An exposed phenylalanine, right next to a serine and flanked by acidic residues, was the most distinctive feature of this site on an acyl carrier protein from Myxococcota. The binder was a helical miniprotein of 88 residues. All structures and binding effects described here were inferred by computation, and none was observed in an experiment.

Target sequence: MTREEFQANIIQYLATQASLPEGWSCGPKENLFDLGVLESFDLPRLVAHIERMLDRRADLKSRRSEVFFTLDTMYEAFVGASKEGSCAP

Starting binder: EERRARERIRELLRRRRLRSEREEEAVFREIAEFRPDDVAFFIEVIIEDKLKRIRRVRDADDRARYRKRLRRILWFILRFLRRLRRRQ

In silico complex, binder last:
Amino acid sequence: MTREEFQANIIQYLATQASLPEGWSCGPKENLFDLGVLESFDLPRLVAHIERMLDRRADLKSRRSEVFFTLDTMYEAFVGASKEGSCAP
Amino acid sequence: EERRARERIRELLRRRRLRSEREEEAVFREIAEFRPDDVAFFIEVIIEDKLKRIRRVRDADDRARYRKRLRRILWFILRFLRRLRRRQ
Repeated sequence: MTREEFQANIIQYLATQASLPEGWSCGPKENLFDLGVLESFDLPRLVAHIERMLDRRADLKSRRSEVFFTLDTMYEAFVGASKEGSCAP
Repeated sequence: EERRARERIRELLRRRRLRSEREEEAVFREIAEFRPDDVAFFIEVIIEDKLKRIRRVRDADDRARYRKRLRRILWFILRFLRRLRRRQ
């Protein structure tokens, strides 16, 4: 799954869960908690969604909350870890 | 115009900050479905978030409501931690 596919999926998920206006989006480095789109009580469902999307367990044991701060950190944590030796831009 | 869109979004999200007790319980039920090692992550993040909020709340009545909700969360955490200890 590409970075763009993953992040678009998360954007659509967040917009749906929060009933945000159609066309809402955010940059990959914007802090989702600062924007108010995401808060701590949203995380279990978000992780369950990610596990379903990737068809695998998320493994949060060694993770920090910063994993969920931005679309980039989420991609790196849940997709990038399985794609070692990433293709550079 | 972008500022007005951000204001609308912040207002919508502000209403979500006033989750009912029922909504909070549902989240804890979902947390319980995760593996115990992952549960600790969710609990830590929730506690940190609630502590941040309570420090920012200046109104005494609102602060008392947040403390009551945090106490309920702590009771859930204590029950869950007892189960984790038994897995050793």

That phenylalanine was the target's Phe41, and the binder happened to have a Phe41 of its own. Mutations always refer to the binder, and each mutant was built on the current lead and compared with it.

## Mutant 1: Asp37

Asp37 to Gly removed a third-helix side chain that formed a salt bridge with the target's Lys61. Predicted binding was essentially unchanged, and the starting design remained the current lead. Glycine only grazed Lys61, so the bridge probably contributed little, as is common for ion pairs exposed to water.

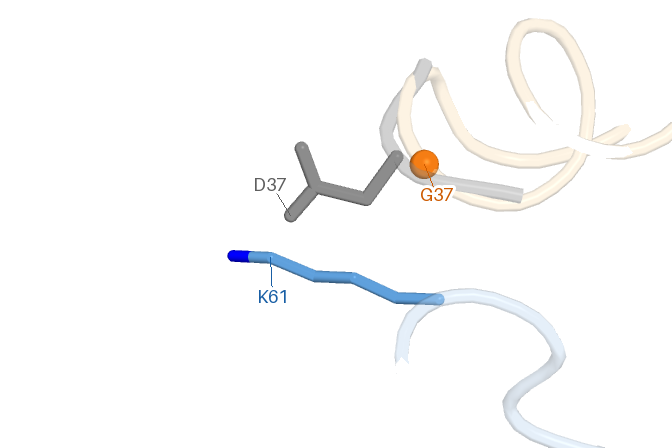
Asp37 to Gly beside the target's Lys61, with the old side chain gray, the new one orange and target residues blue. Only one of the repeated predictions is pictured each time, with dashes for its possible hydrogen bonds; a bond that most other predictions lack is treated as absent in the text.

## Mutant 2: Val27

Val27, on the second helix, lay against the target's Phe41 and Pro44 and was changed to Ile. The mutant scored level with the current lead and was not kept. Isoleucine reached the same partners, suggesting that either branched hydrophobic side chain suited this spot.

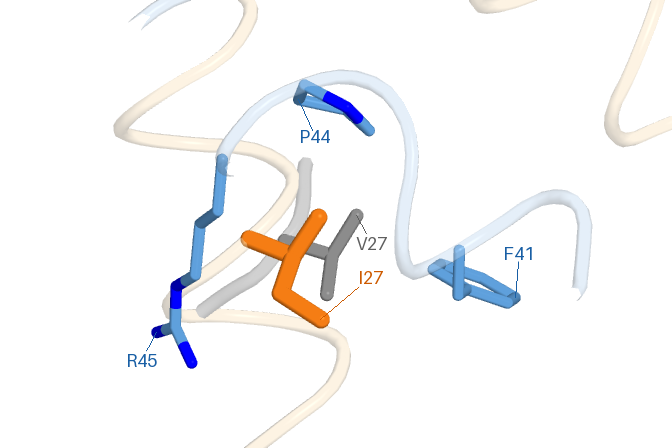
Val27 to Ile near the target's Phe41, Pro44 and Arg45.

## Mutant 3: Ile9, Arg10 and Phe34

The mutations were Ile9 to Val, Arg10 to Ile and Phe34 to Leu. On the first helix, Ile9 touched the target's Leu20, Pro21 and Trp24, and Arg10 brushed its Asp34. Phe34, in a loop, covered the target's Pro44, Val47 and Ala48.

This was a poorer predicted binder and was dropped. Val9 no longer reached Trp24, and neither Ile10 nor Leu34 held a lasting contact. The binder's Asp38 also lost its hydrogen bond to the backbone of target Leu60. Losing the aromatic ring over a hydrophobic patch was a plausible cause, though it was not tested alone.

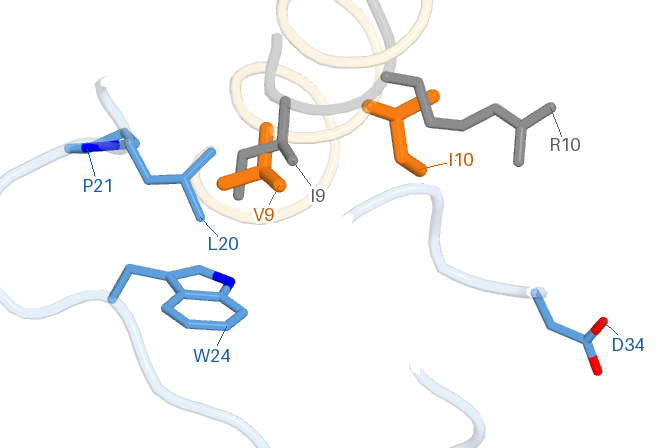
Ile9 to Val and Arg10 to Ile, with the target's Leu20, Pro21, Trp24 and Asp34.

## Mutant 4: Arg19

Arg19 to Lys altered a loop residue that bridged to the target's Glu39 and Asp42 and leaned on its Phe41. It was predicted neither to improve nor to impair binding, so arginine stayed. Lysine preserved the salt bridges and the Phe41 contact, which suggested that a long, positive side chain was enough.

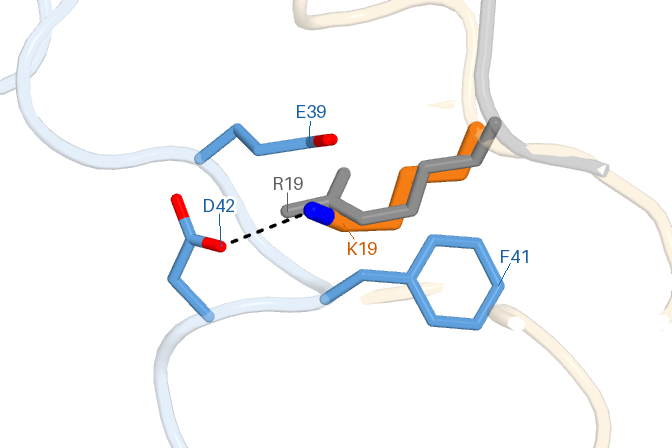
Arg19 to Lys among the target's Glu39, Phe41 and Asp42.

## Mutant 5: Arg10, Arg19 and Glu24

Arg10 to Lys came with Arg19 to Asn and Glu24 to Tyr. Arg10 had skimmed the target's Asp34, Arg19 had paired with Glu39 and Asp42, and Glu24 had rested on target Phe41 from the second helix.

The combination was predicted to impair binding severely and was discarded. The binder could not be placed reliably, leaving no new contacts to interpret. A short, neutral asparagine could not have replaced Arg19's salt bridges, but the bulky tyrosine might also have been responsible.

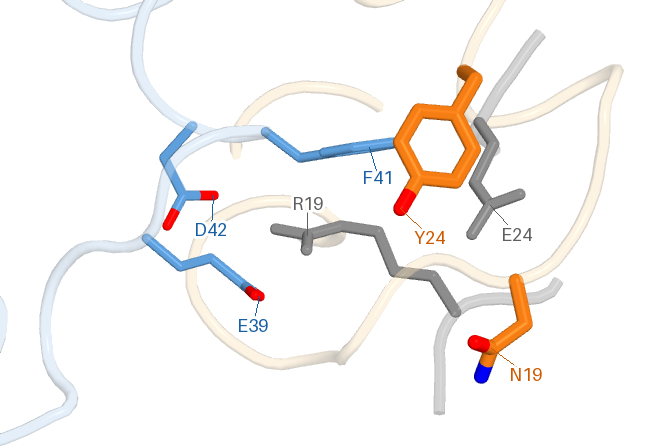
Arg19 to Asn and Glu24 to Tyr, laid onto the earlier design's pose, with the target's Glu39, Phe41 and Asp42.

## Mutant 6: Ala26

Ala26, a second-helix residue with no consistent target contact, became Leu. The mutant scored about even with the current lead and was set aside. Leucine found no partner either, so its added hydrophobic surface apparently went unused.

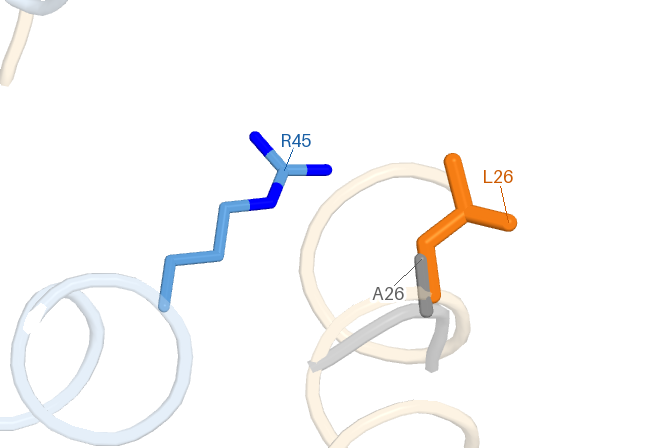
Ala26 to Leu near the target's Arg45.

## Mutant 7: Ile9

Ile9 to Ser put a small polar group where isoleucine had met the target's Leu20, Pro21 and Trp24. Predicted binding hardly moved, and Ile9 was retained. Serine only skirted those residues, implying that this packing was dispensable and that Val9 was an unlikely culprit in mutant 3.

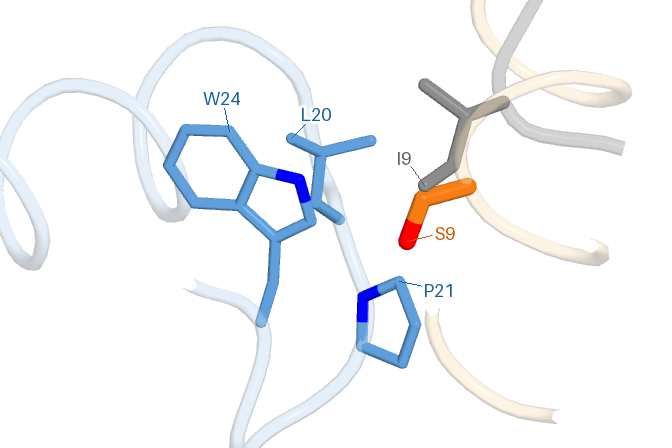
Ile9 to Ser facing the target's Leu20, Pro21 and Trp24.

## Mutant 8: Glu48

On the third helix, Glu48 made glancing contact with the target's Ser65 and was mutated to Ser. The result was a comparable predicted binder, and the current lead stood. The shorter side chain lost touch with the target, but there had probably been little to lose.

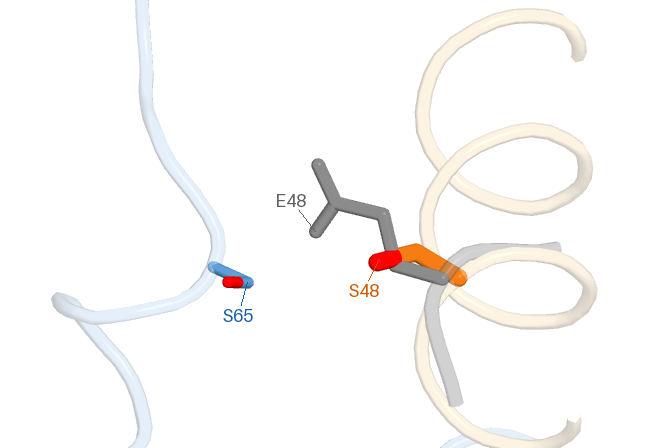
Glu48 to Ser near the target's Ser65.

## Mutant 9: Ile9, Leu13 and Phe42

This mutant combined Ile9 to Met, Leu13 to Val and Phe42 to Val. Ile9 had faced the target's Leu20, Pro21 and Trp24, and Leu13 its Gly36 and Val37. Phe42, on the third helix, had sat among target Leu43, Pro44, Val47 and Leu60.

It scored far below the current lead and was rejected. No dependable binding arrangement emerged. Since position 9 had tolerated serine, the valines were likelier causes, especially the one replacing a large ring in a hydrophobic hollow.

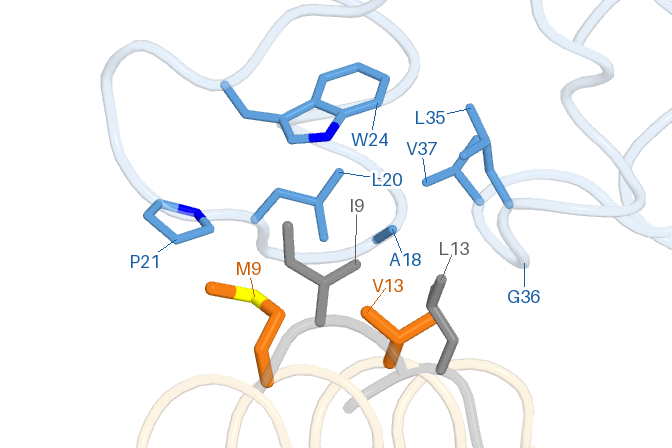
Ile9 to Met and Leu13 to Val, with target residues including Leu20, Pro21, Trp24, Gly36 and Val37.

## Mutant 10: Ile9

Ile9 to Gln offered a longer polar side chain to the target's Leu20, Pro21 and Trp24, which isoleucine had touched. It made no appreciable difference to predicted binding and was not adopted. Glutamine kept just a faint contact with Trp24, further evidence that this edge of the interface was permissive.

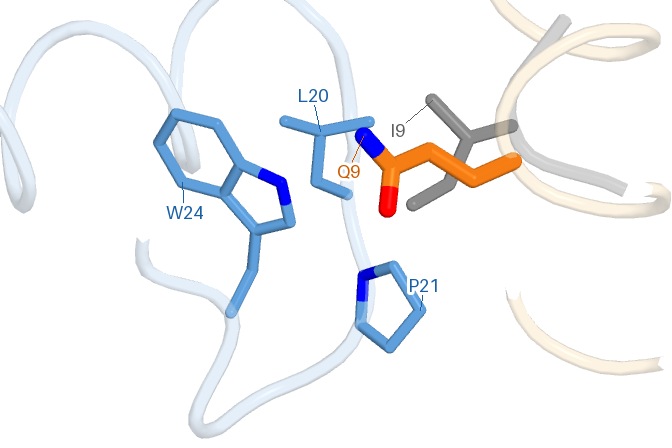
Ile9 to Gln beside the target's Leu20, Pro21 and Trp24.

## Mutant 11: Val27, Asp38 and Lys50

Val27 to Ile was joined by Asp38 to Asn and Lys50 to Gln, both on the third helix. Val27 had touched the target's Phe41 and Pro44, and Lys50 its Phe41. Asp38 had hydrogen bonded to the backbone of target Leu60 while sitting close to the similarly charged Asp59.

Together they were predicted to boost binding, and this became the current lead. Asn38 bonded to the backbones of both Ala58 and Leu60. Ile27 kept the same partners, Gln50 only brushed the target's Ser40 and Phe41, and binder Asp37 lost its salt bridge. Asparagine offered an attractive explanation, since its amide avoids charge repulsion and can donate a hydrogen bond. Ile27 had been neutral alone, but Gln50 could have contributed.

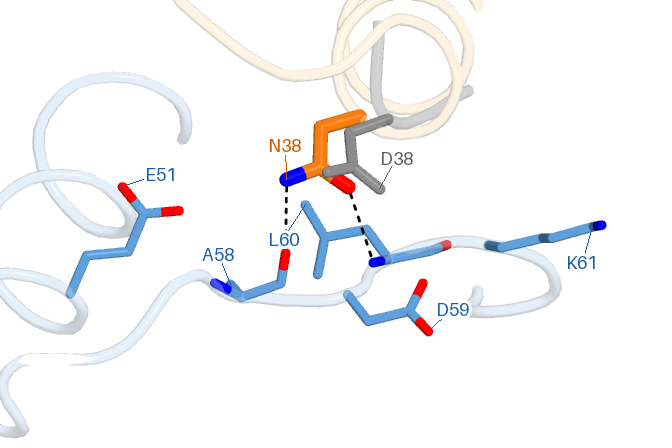
Asp38 to Asn with the target's Glu51, Ala58, Asp59, Leu60 and Lys61.

## Mutant 12: Glu24, Phe28 and Arg35

Here the mutations were Glu24 to Leu, Phe28 to Met and Arg35 to Ser. The first two residues had flanked the target's Phe41 from the second helix, while Arg35, in a loop, lay near the positive charge of target Arg57.

The mutant scored below the current lead and went no further. Leu24 still met Phe41, but Met28 did not, and Ser35 merely grazed target Glu51. Binder Phe34 also came away from Pro44, Val47 and Ala48. The lost aromatic packing may have outweighed any relief from repulsion.

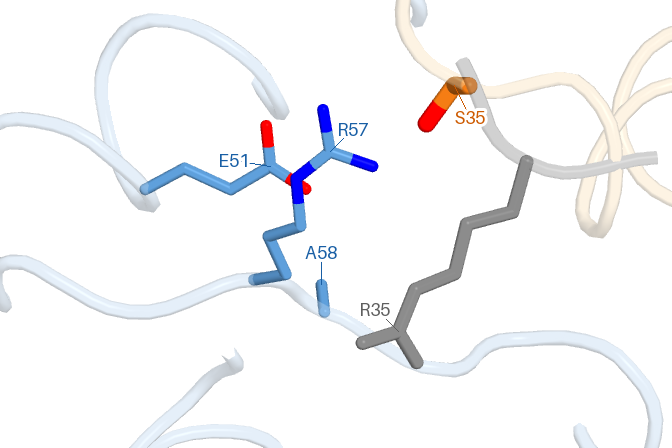
Arg35 to Ser near the target's Glu51, Arg57 and Ala58.

## Mutant 13: Leu12

Leu12 to Ile changed a first-helix residue in light contact with the target's Ala18 and Leu20. This was a better predicted binder and took over as the current lead. Ile12 itself only brushed Ala18. Elsewhere, binder Phe41 regained a contact with target Ser65, binder Arg69 reached target Phe41, and Ile27 left Pro44. The local contacts did not explain the gain, though a small shift in helix packing might have.

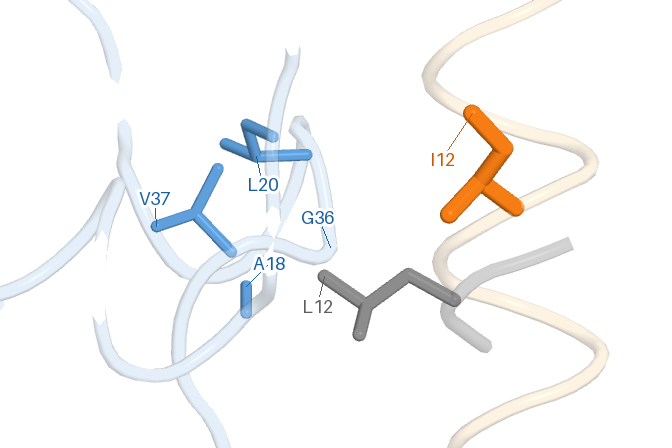
Leu12 to Ile with the target's Ala18, Leu20, Gly36 and Val37.

## Mutant 14: Glu24, Glu33 and Asp37

Glu24 to Lys, Glu33 to Ala and Asp37 to Gly each removed an acid. Glu24 had lain against the target's Phe41 and Asp37 against its Lys61, while Glu33 had no regular partner.

The set was predicted to diminish binding and was not kept. Lys24 still touched Phe41, Ala33 stayed clear of the target and Gly37 skimmed Lys61. Binder Arg35 came near target Arg57, and binder Arg69 left Phe41. Gly37 had been harmless alone, which pointed toward the other mutations, but the contacts gave no clear cause.

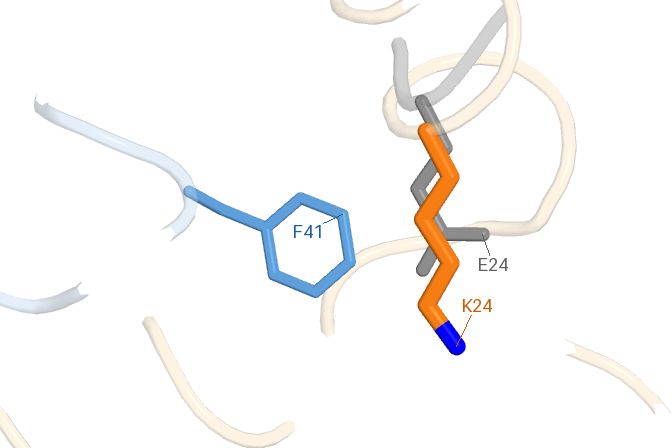
Glu24 to Lys beside the target's Phe41.

## Mutant 15: Leu13, Phe41 and Phe42

Leu13 to Ile accompanied Phe41 to Leu and Phe42 to Leu. Leu13 had touched the target's Leu20, Gly36 and Val37. The binder's Phe41 had nestled among target Leu60, Arg63, Arg64, Ser65 and Phe68, and its Phe42 among Leu43, Pro44, Val47 and Leu60.

A much poorer predicted binder resulted, and it was abandoned. Ile13 kept its partners, but Leu41 lost Ser65, and Leu42 lost Val47 and Leu60. Leucine was probably too small to fill the space the rings had occupied, although neither mutation was isolated.

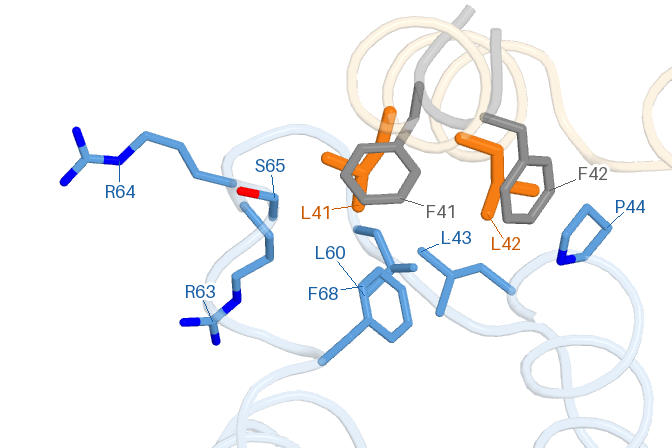
Phe41 to Leu and Phe42 to Leu, with the target's Leu43, Pro44, Leu60, Arg63, Arg64, Ser65 and Phe68.

## Mutant 16: Asp37, Asp49 and Ile73

Asp37 to Gly was combined with Asp49 to Arg and Ile73 to Leu. Asp37 had touched the target's Lys61. Asp49, on the third helix, had hydrogen bonded to target Ser40 but sat near the negative Glu39. Ile73, on the fourth helix, had no persistent contact in the current lead.

This mutant scored above the current lead and replaced it. Arg49 lay along the target's Phe33 and Ser40, Leu73 reached its Phe41, and Gly37 grazed Lys61. Binder Glu48 gained a hydrogen bond to Ser65, while binder Glu23 lost a salt bridge to Arg45. Removing the repulsion with Glu39 and adding packing may have repaid the lost Ser40 hydrogen bond, but the credit could not be divided.

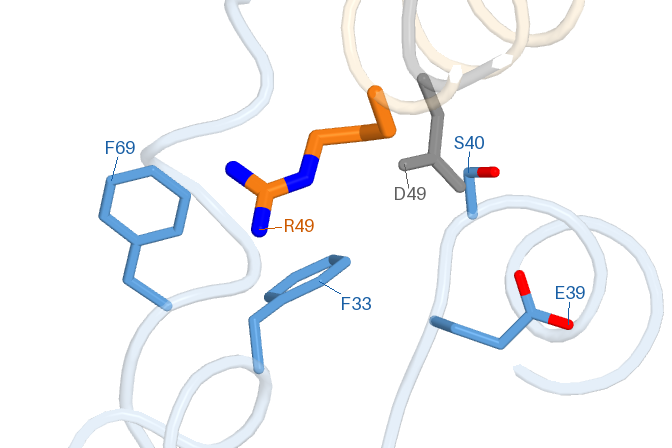
Asp49 to Arg with the target's Phe33, Glu39, Ser40 and Phe69.

## Mutant 17: Ile27, Glu30 and Leu73

Ile27 to Met, Glu30 to Tyr and Leu73 to Ala came together. Ile27 and Leu73 had both contacted the target's Phe41, with Ile27 also on Pro44. Glu30, on the second helix, had formed a salt bridge with target Arg45.

They were predicted to diminish binding sharply and were not carried forward. Tyr30 held no contact, and Met27 shifted from Phe41 toward Arg45, though Ala73 still touched Phe41. The binder's Arg19 and Phe28 also left Phe41, and Arg19 lost its bridge to Glu39. The enclosure around the target's ring appeared to have loosened, and a new bridge from binder Arg35 to Glu51 evidently did not compensate.

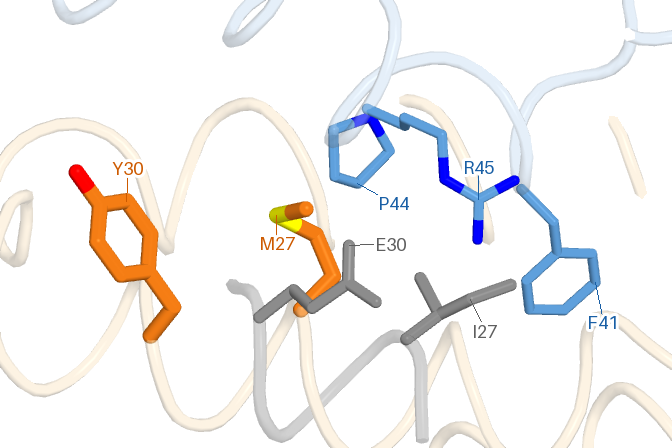
Ile27 to Met and Glu30 to Tyr, with the target's Phe41, Pro44 and Arg45.

## Mutant 18: Arg15

Arg15, on the first helix and without a stable target contact, was changed to His. The mutation was predicted to impair binding, so arginine stayed. Histidine made no lasting contact either, leaving the result unexplained by the interface. Lower helix propensity or the loss of positive charge were possible reasons.

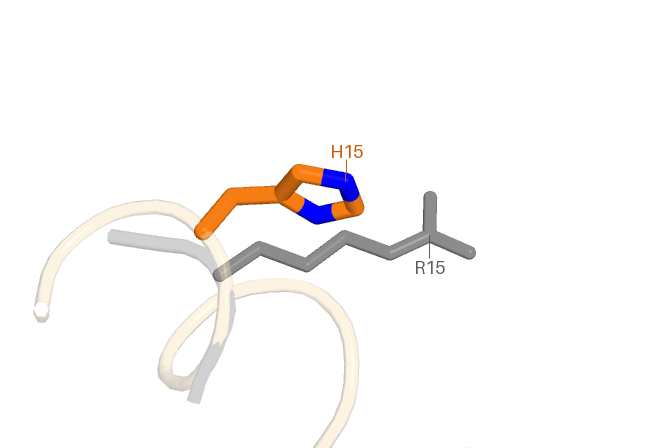
Arg15 to His, with no target residue close enough to be drawn.

## What the predictions favored

Mutant 16 was the best design overall, a far better predicted binder than the start, with a confidently modelled interface. It carried Leu12 to Ile, Val27 to Ile, Asp37 to Gly, Asp38 to Asn, Asp49 to Arg, Lys50 to Gln and Ile73 to Leu.

Final binder: EERRARERIREILRRRRLRSEREEEAIFREIAEFRPGNVAFFIEVIIERQLKRIRRVRDADDRARYRKRLRRLLWFILRFLRRLRRRQ

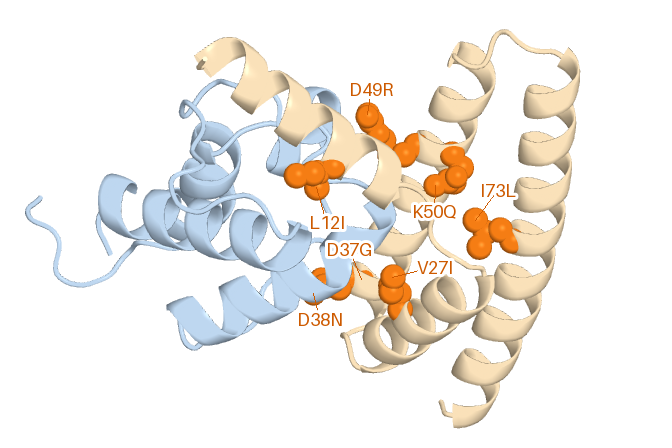
The final complex, with the target pale blue, the binder pale orange and side chains that differ from the start as orange spheres.

The predictions favored large aromatic side chains at binder positions 34, 41 and 42, covering the target surface from Leu43 to Ala48 and from Leu60 to Phe68. They also favored enclosing the target's Phe41 with hydrophobic residues, here Ile27, Phe28, Ile46 and Leu73. Much of this evidence came from combined mutations, so it supported the groups more firmly than any single member.

Around that core, the preferred pattern was arginine or lysine at binder position 19 for the target's Glu39 and Asp42, an acid at 30 for its Arg45, a neutral amide at 38 for the backbone of Ala58 and Leu60, and arginine at 49 over Phe33 and Ser40. Binder positions 9, 26, 37 and 48 tolerated the single mutations tried, while Ile12 and Arg15 were preferred despite little or no direct contact. The things to avoid, as far as the predictions went, were shrinking the aromatic anchors, opening the enclosure around the target's Phe41, and placing acids beside its Glu39 or Asp59.